# Interface mutations in a minibinder against an actinomycete biotin carboxylase

A loop methionine, next to the lysine of the conserved biotin-attachment motif, marked the site on the target, a biotin carboxylase from Actinomycetes. The binder was a helical protein of 93 residues. All structures and binding outcomes described here were computed predictions, not measurements.

Target sequence: MKLKVTVGGIAYDVDVEVVEEPKRLSPIVMGGGASNTVVEPATASVSGVSANAVVAPLAGSVSKILVEEGQDIEAGQVLLILEAMKMETEITAPSAGKVSALHVAVGDAVQGGQGLVSID

Starting binder: SRHLYRDFLRRLPRLRQYAGGDPYLQRGFRIAEVLGTILFQNPGLRRQIRRLGRRYFRQLEREMRRAGVPYQNQQLLRIMKKLFLNFVDDMAQ

Binder helix 1 lay against target Met85, Leu58 and Gly112, while helices 2 and 3 met the target's N-terminal region. Helix 4 ran across target Pro57 and the strand from Met87 to Thr92. Each candidate was made from, and compared with, the working design, meaning the best so far and initially the starting binder. Mutations always refer to the binder.

## Arg30Ala, Tyr71Gln and Asn73Gln

Binder Arg30 hydrogen-bonded to target Tyr12, and Tyr71 packed and hydrogen-bonded along target Thr92 to Pro94. Binder Asn73 had no steady partner. Under these mutations, the predicted interface became far weaker. The binder shifted, its Ala30 meeting target Met1 and Val16 and its Gln71 only grazing target Thr92 and Pro94. Losing the aromatic ring and its hydrogen bonds plausibly contributed.

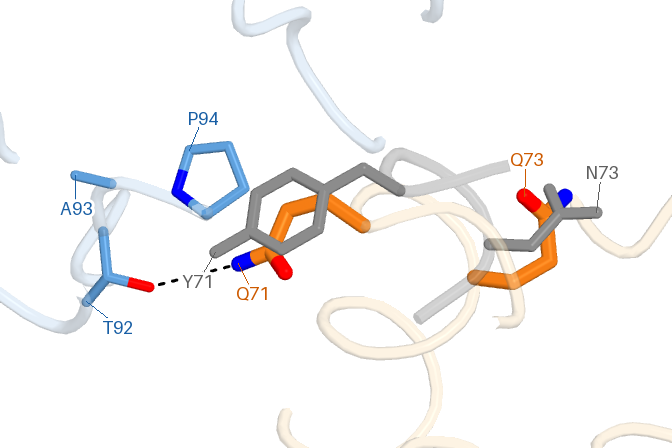
Tyr71Gln and Asn73Gln, with old side chains in gray, new ones in orange, and target Thr92, Ala93 and Pro94 in blue. Dashes in these pictures mark polar contacts in a single prediction; the discussion ignores those that don't recur across predictions.

## Pro23Ile, Leu76Gly and Lys82Glu

Binder Leu76 rested on target Pro57, while Lys82 touched target Met87 and hydrogen-bonded to the Glu88 backbone. Binder Pro23 made no lasting contact. With these mutations, the binder was expected to bind far less avidly. No reliable pose emerged. Glycine may have destabilized helix 4, and glutamate cannot donate a hydrogen bond as lysine does.

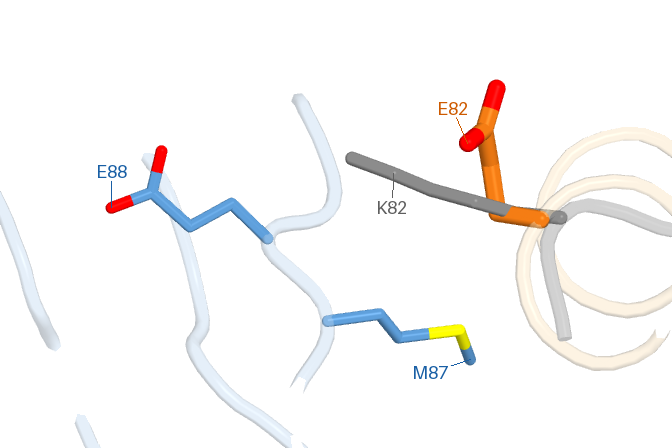
Lys82Glu with target Met87 and Glu88.

## Leu15Met, Ala67Ile and Lys82Asn

Binder Leu15 touched target Met85, Lys82 engaged target Met87 and Glu88, and binder Ala67 had no partner. Swapping in these mutations gave a weaker predicted binder. Its Met15 still reached target Met85, but the pose shifted and its Asn82 lost contact, probably being too short to reach the strand.

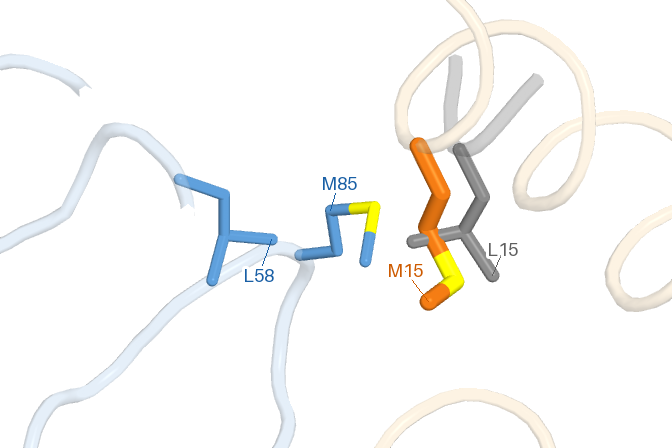
Leu15Met with target Leu58 and Met85.

## Glu33Phe, Tyr56Arg and Leu83Ile

Binder Glu33 lay against target Val7 and Leu83 against target Met87, while binder Tyr56 was unengaged. The prediction was greatly reduced binding. In a shifted pose, binder Phe33 met target Val16 and Ile83 retained target Met87, but helix 2 lost contacts with target Val7 and Tyr12. The bulky ring or the β-branched isoleucine may have disturbed the fit.

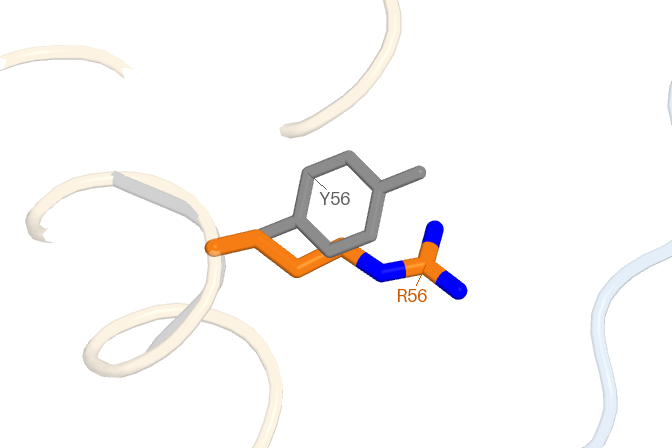
Tyr56Arg, with the old binder overlaid on the new pose and no target residue near enough to draw.

## Tyr18Phe, Thr37Arg and Tyr56Ala

Binder Tyr18 touched target Leu58 and Gly112 and hydrogen-bonded to the Ala59 backbone. Binder Thr37 touched target Val5, and binder Tyr56 had no partner. With these mutations applied, predicted binding was reduced. Binder Phe18 packed against target Leu58 and Ala59 but, lacking a hydroxyl, made no hydrogen bond. As the binder shifted, its Arg37, Arg30 and Glu33 lost their contacts, apparently outweighing a new one between Ala56 and target Met1.

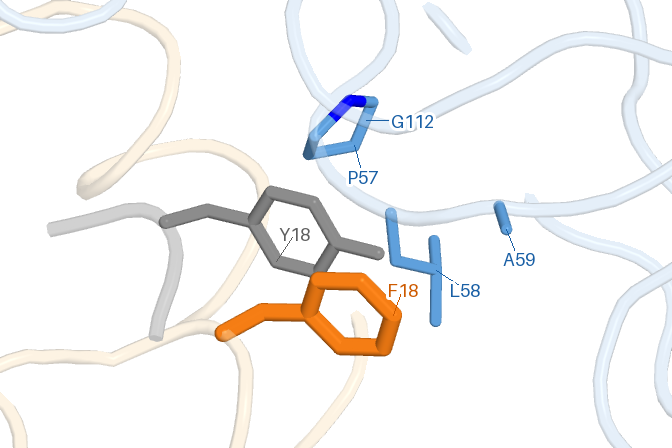
Tyr18Phe with target Leu58, Ala59 and Gly112.

## Tyr18Arg, Arg78Lys and Leu83Trp

In the binder, Tyr18 hydrogen-bonded to target Ala59, Arg78 to target Thr92, and Leu83 touched target Met87. Under these mutations, the modelled interface became much weaker. Binder Arg18 bonded to the target Pro57 backbone and Trp83 covered target Met85 and Met87, but binder Lys78 only brushed target Thr92. The shifted pose also brought binder Arg11 near target Lys86, where like charges may have repelled.

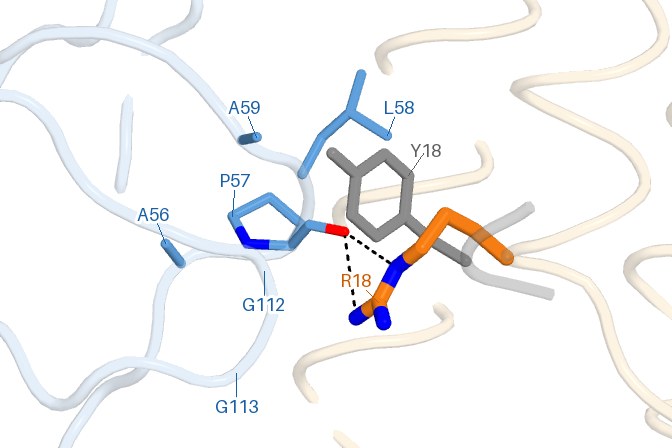
Tyr18Arg with target Pro57, Leu58, Ala59 and Gly112.

## Arg11Met, Glu33Asp and Leu52Val

Binder Glu33 touched target Val7. Binder Arg11 grazed target Met85 and Lys86, and binder Leu52 grazed target Val14 and Val16. With these mutations, the binder was predicted to bind less avidly. It adopted a different pose, with Met11 on target Met85, Asp33 disengaged and Val52 skimming target Val5 to Val7. The rearrangement obscured any single cause.

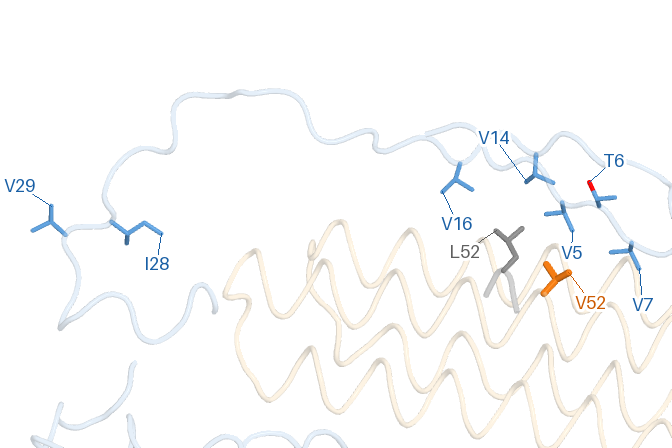
Leu52Val with target Val5, Thr6, Val7, Val14 and Val16.

## Arg27Leu, Arg30Lys and Leu83Gly

Binder Arg27 had no steady partner, whereas Arg30 engaged target Tyr12 and Leu83 touched target Met87. After these swaps, the design ended up a far weaker binder in the prediction. It could not be placed reliably on the target. Glycine plausibly removed hydrophobic packing and loosened helix 4.

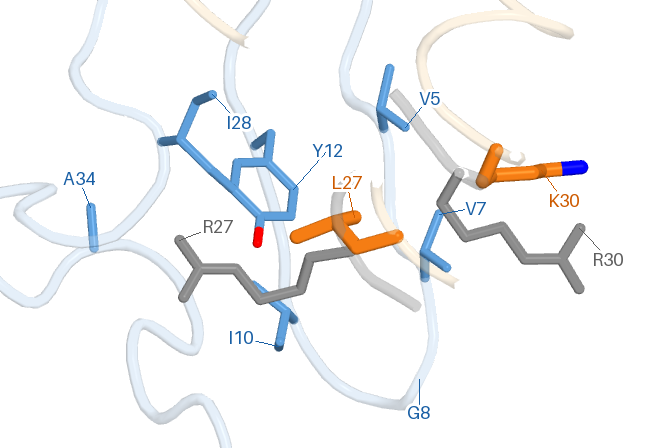
Arg30Lys and Arg27Leu with target Val7, Ile10 and Tyr12.

## Arg30Ser, Ile38Phe and Tyr56Arg

Binder Arg30 engaged target Tyr12, Ile38 touched target Val5 and Val14, and binder Tyr56 was unengaged. The prediction was essentially unchanged binding, and the working design was retained. Binder Phe38 kept target Val5, while binder Ser30 and Arg56 had no partners. Helix 2 lost its hold on target Val7 and Tyr12 as the pose shifted, suggesting that those contacts were dispensable.

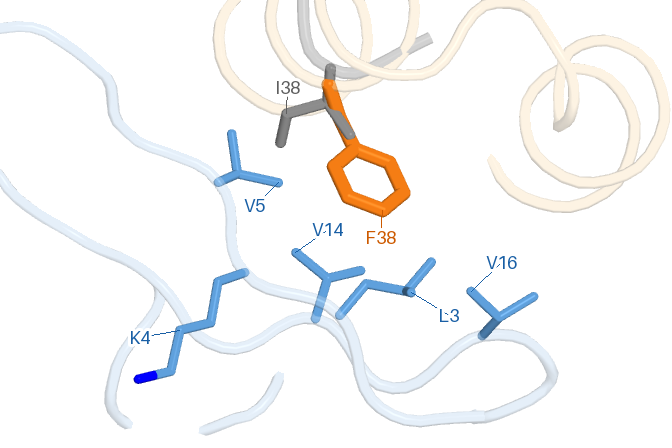
Ile38Phe with target Leu3, Val5 and Val14.

## Pro23Val, Arg30Met and Leu83Gly

Binder Pro23 lacked a partner, Arg30 bonded to target Tyr12, and Leu83 lay against target Met87. With these mutations applied, computed binding was sharply reduced. In the shifted binder, Val23 and Met30 made no steady contact and Gly83 scarcely reached target Met87. Since the previous candidate had tolerated losing Arg30, the missing leucine was the likelier cause.

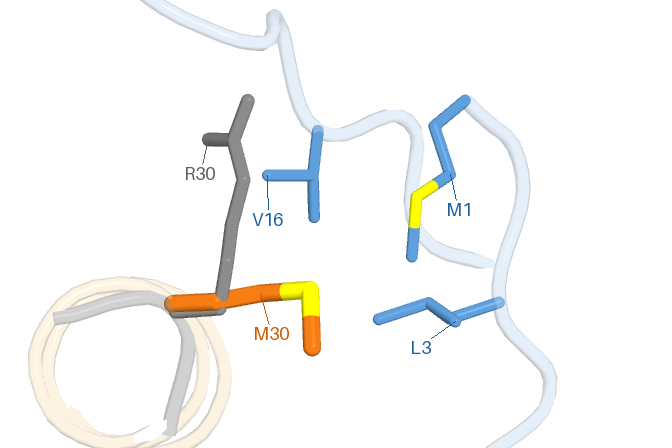
Arg30Met with target Met1, Leu3 and Val16, the old binder overlaid on the new pose.

## Arg51Gly, Tyr56Phe and Leu76Asn

Binder Arg51 touched target Pro22, Leu76 touched target Pro57, and binder Tyr56 had no partner. Under these mutations, the predicted interface became far weaker. No dependable pose was found, although glycine in helix 3 and a polar replacement for leucine could both have disturbed the fold.

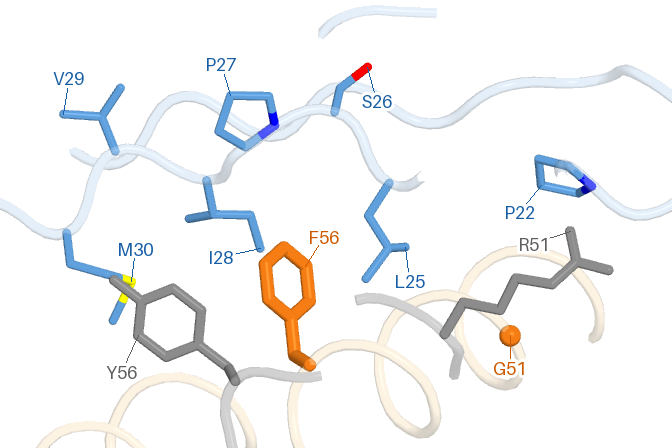
Tyr56Phe and Arg51Gly with target Pro22, Leu25 and Ile28.

## Leu15Met, Asn42Met and Asn73Tyr

Binder Leu15 touched target Met85, Asn42 grazed target Leu3, and binder Asn73 was unengaged. With these mutations, the binder was expected to bind more avidly, and this candidate became the working design. Its Met15 kept target Met85, Met42 packed against target Leu3, and Tyr73 brushed target Val38.

Elsewhere in the binder, Tyr18 gained packing with target Ala59, Ile38 reached target Leu3, and Gln75 hydrogen-bonded to the target Thr92 backbone, although Leu76 left target Pro57. Hydrophobic cover for target Leu3 was a plausible benefit. Leu15Met and the Gln75 bond had also appeared in a poorer candidate, so neither guaranteed a gain.

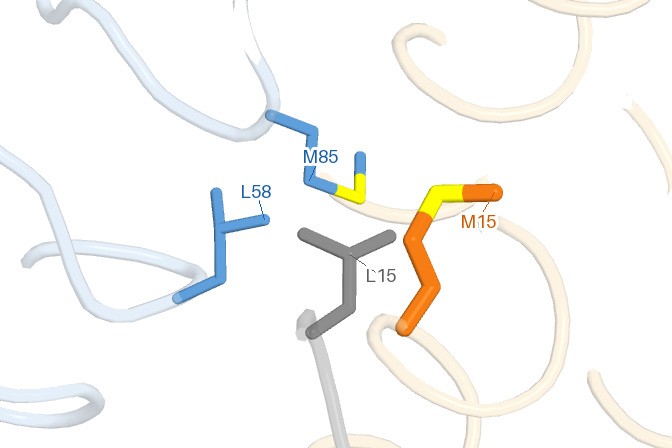
Leu15Met with target Leu58 and Met85.

## Arg30Leu, Tyr56Arg and Asn86Val

Binder Arg30 bonded to target Tyr12, Asn86 skimmed target Met87, and binder Tyr56 lacked a partner. Swapping in these mutations gave a much weaker predicted binder. In a shifted pose, binder Leu30 packed against target Val7 and Tyr12, binder Arg56 grazed target Val29, and binder Val86 was unengaged. Binder Val34 left target Tyr12, but these changes did not explain so large a loss.

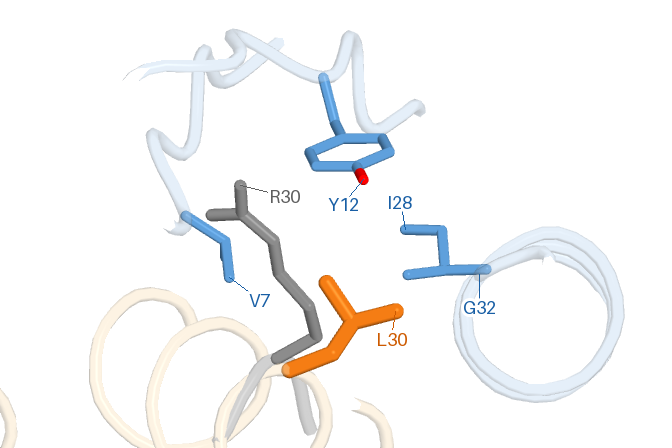
Arg30Leu with target Val7 and Tyr12, the old binder overlaid on the new pose.

## Leu35Phe, Tyr56Ile and Glu63Leu

Binder Leu35 grazed target Val14, while binder Tyr56 and Glu63 made no steady contact. The prediction was little effect on binding, and the mutations were not kept. Of the new residues, only Ile56 engaged the target, at Tyr12. This perhaps compensated for binder Arg30 and Val34 leaving that ring as the pose shifted.

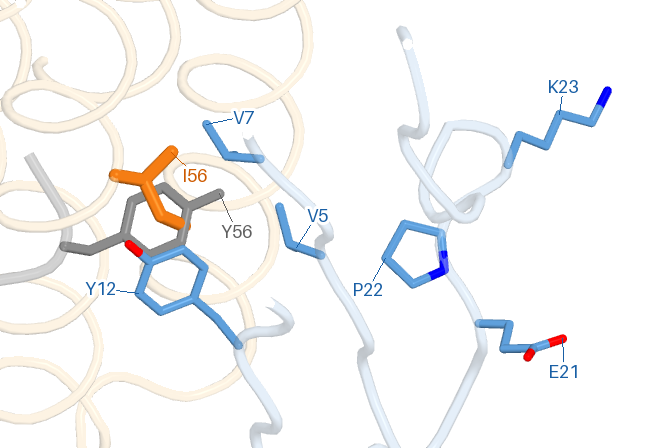
Tyr56Ile with target Val5, Val7 and Tyr12.

## Arg30Tyr, Tyr71Leu and Ile79Val

Binder Arg30 engaged target Tyr12, Tyr71 lay along target Thr92 to Pro94, and Ile79 touched target Pro57 and Thr89. With these mutations applied, predicted binding was greatly reduced. The binder shifted, placing its Tyr30 on target Val7 and Tyr12 and its Val79 on target Leu58 and Thr89, while its Met42 left target Leu3. Binder Leu71 retained only target Pro94. As with Tyr71Gln, losing the tyrosine's hydrogen bonds and broad packing probably contributed.

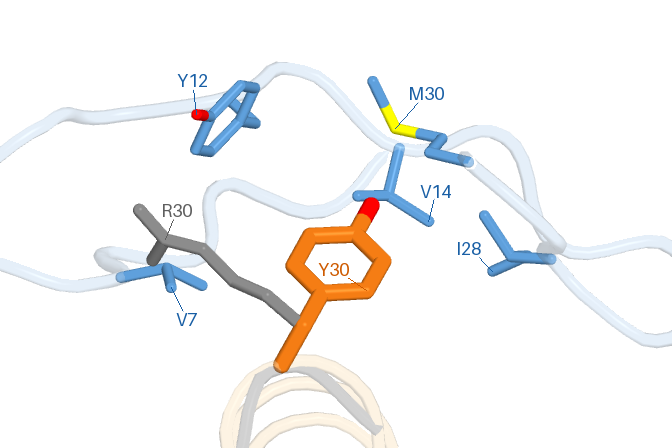
Arg30Tyr with target Val7, Tyr12 and Val14, the old binder overlaid on the new pose.

## Arg11Lys, Pro13Glu and Gln41Arg

Binder Arg11 only brushed target Met85 and Lys86, and binder Pro13 and Gln41 had no partners. Under these mutations, the modelled interface became stronger, and all were carried into the working design. Binder Lys11 packed against target Met85 and hydrogen-bonded to its backbone, while binder Glu13 and Arg41 stayed unengaged. A shift returned binder Leu76 to target Pro57 and broke the hydrogen bond from Arg30 to target Tyr12. Lysine may have anchored the methionine loop, and removing proline may have steadied helix 1.

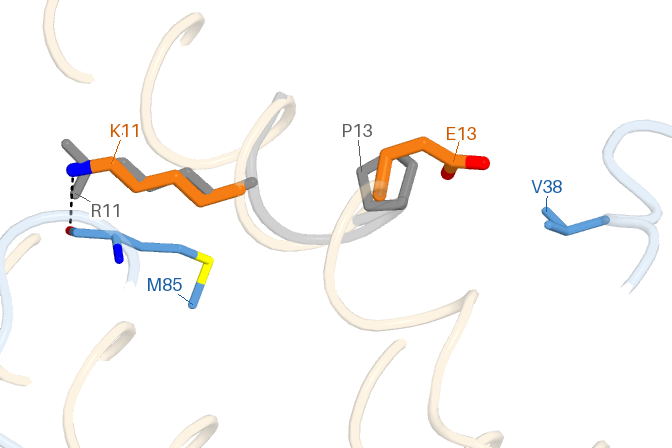
Arg11Lys and Pro13Glu with target Val38 and Met85, the old binder overlaid on the new pose.

## Glu13Val, Arg30Ile and Leu52Lys

Binder Arg30 still rested on target Tyr12, while binder Glu13 and Leu52 had no steady contacts. With these mutations, the binder was expected to bind much as before, and the working design stood. Its Val13 and Lys52 were unengaged, and Ile30 met target Val7. In the shifted pose, binder Arg16 and Val34 gained packing in the target's N-terminal region, which seemingly accepted several arrangements.

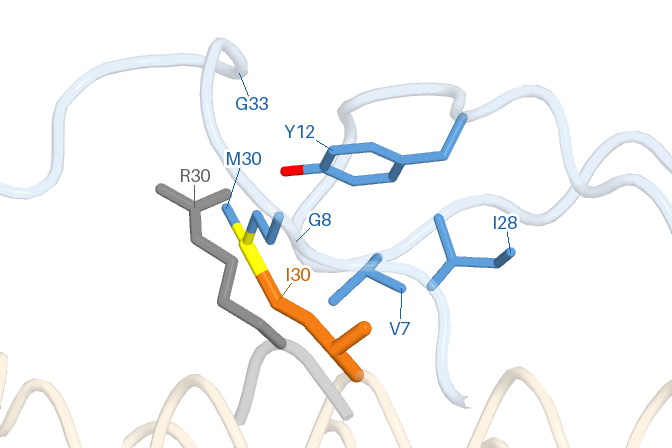
Arg30Ile with target Val7, Gly8 and Tyr12.

## The resulting design

The overall best design carried Leu15Met, Asn42Met and Asn73Tyr together with Arg11Lys, Pro13Glu and Gln41Arg. Its predicted binding was far better than that of the starting binder, and its interface was modelled with confidence.

Final binder: SRHLYRDFLRKLERMRQYAGGDPYLQRGFRIAEVLGTILFRMPGLRRQIRRLGRRYFRQLEREMRRAGVPYQYQQLLRIMKKLFLNFVDDMAQ

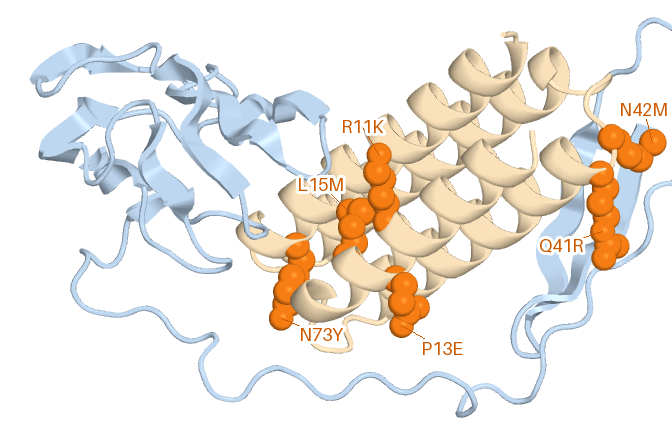
The final complex, with the target in pale blue, the binder in pale orange and side chains that differ from the start as orange spheres.

## What the predictions favored

Because mutations always came in groups, preferences at single positions remained inferences. On binder helix 4, the predictions favored tyrosine at 71, offering both a ring and a hydroxyl to target Thr92 through Pro94. Aliphatic side chains at binder positions 76, 79 and 83 covered target Pro57, Thr89 and Met87, while binder Gln72 lay against target Val55 and Pro57. Long hydrogen-bond donors lined the strand, with binder Gln75 and Arg78 reaching target Thr92 and binder Lys82 reaching the target Glu88 backbone.

On helix 1, the favored design surrounded target Met85 with the long, flexible side chains of binder Lys11, Arg14 and Met15, and kept Tyr18 against target Leu58 and Gly112. Contacts with the target's N-terminal region were more variable, and even the packing on target Leu3 was not among the final contacts.

The predictions argued against glycine in helix 4, short or acidic residues at binder position 82, and replacement of binder Tyr18, Tyr71, Leu76 or Leu83. At position 83, smaller, β-branched and larger side chains all accompanied large predicted losses, suggesting that target Met87 called for leucine's shape as well as its hydrophobicity.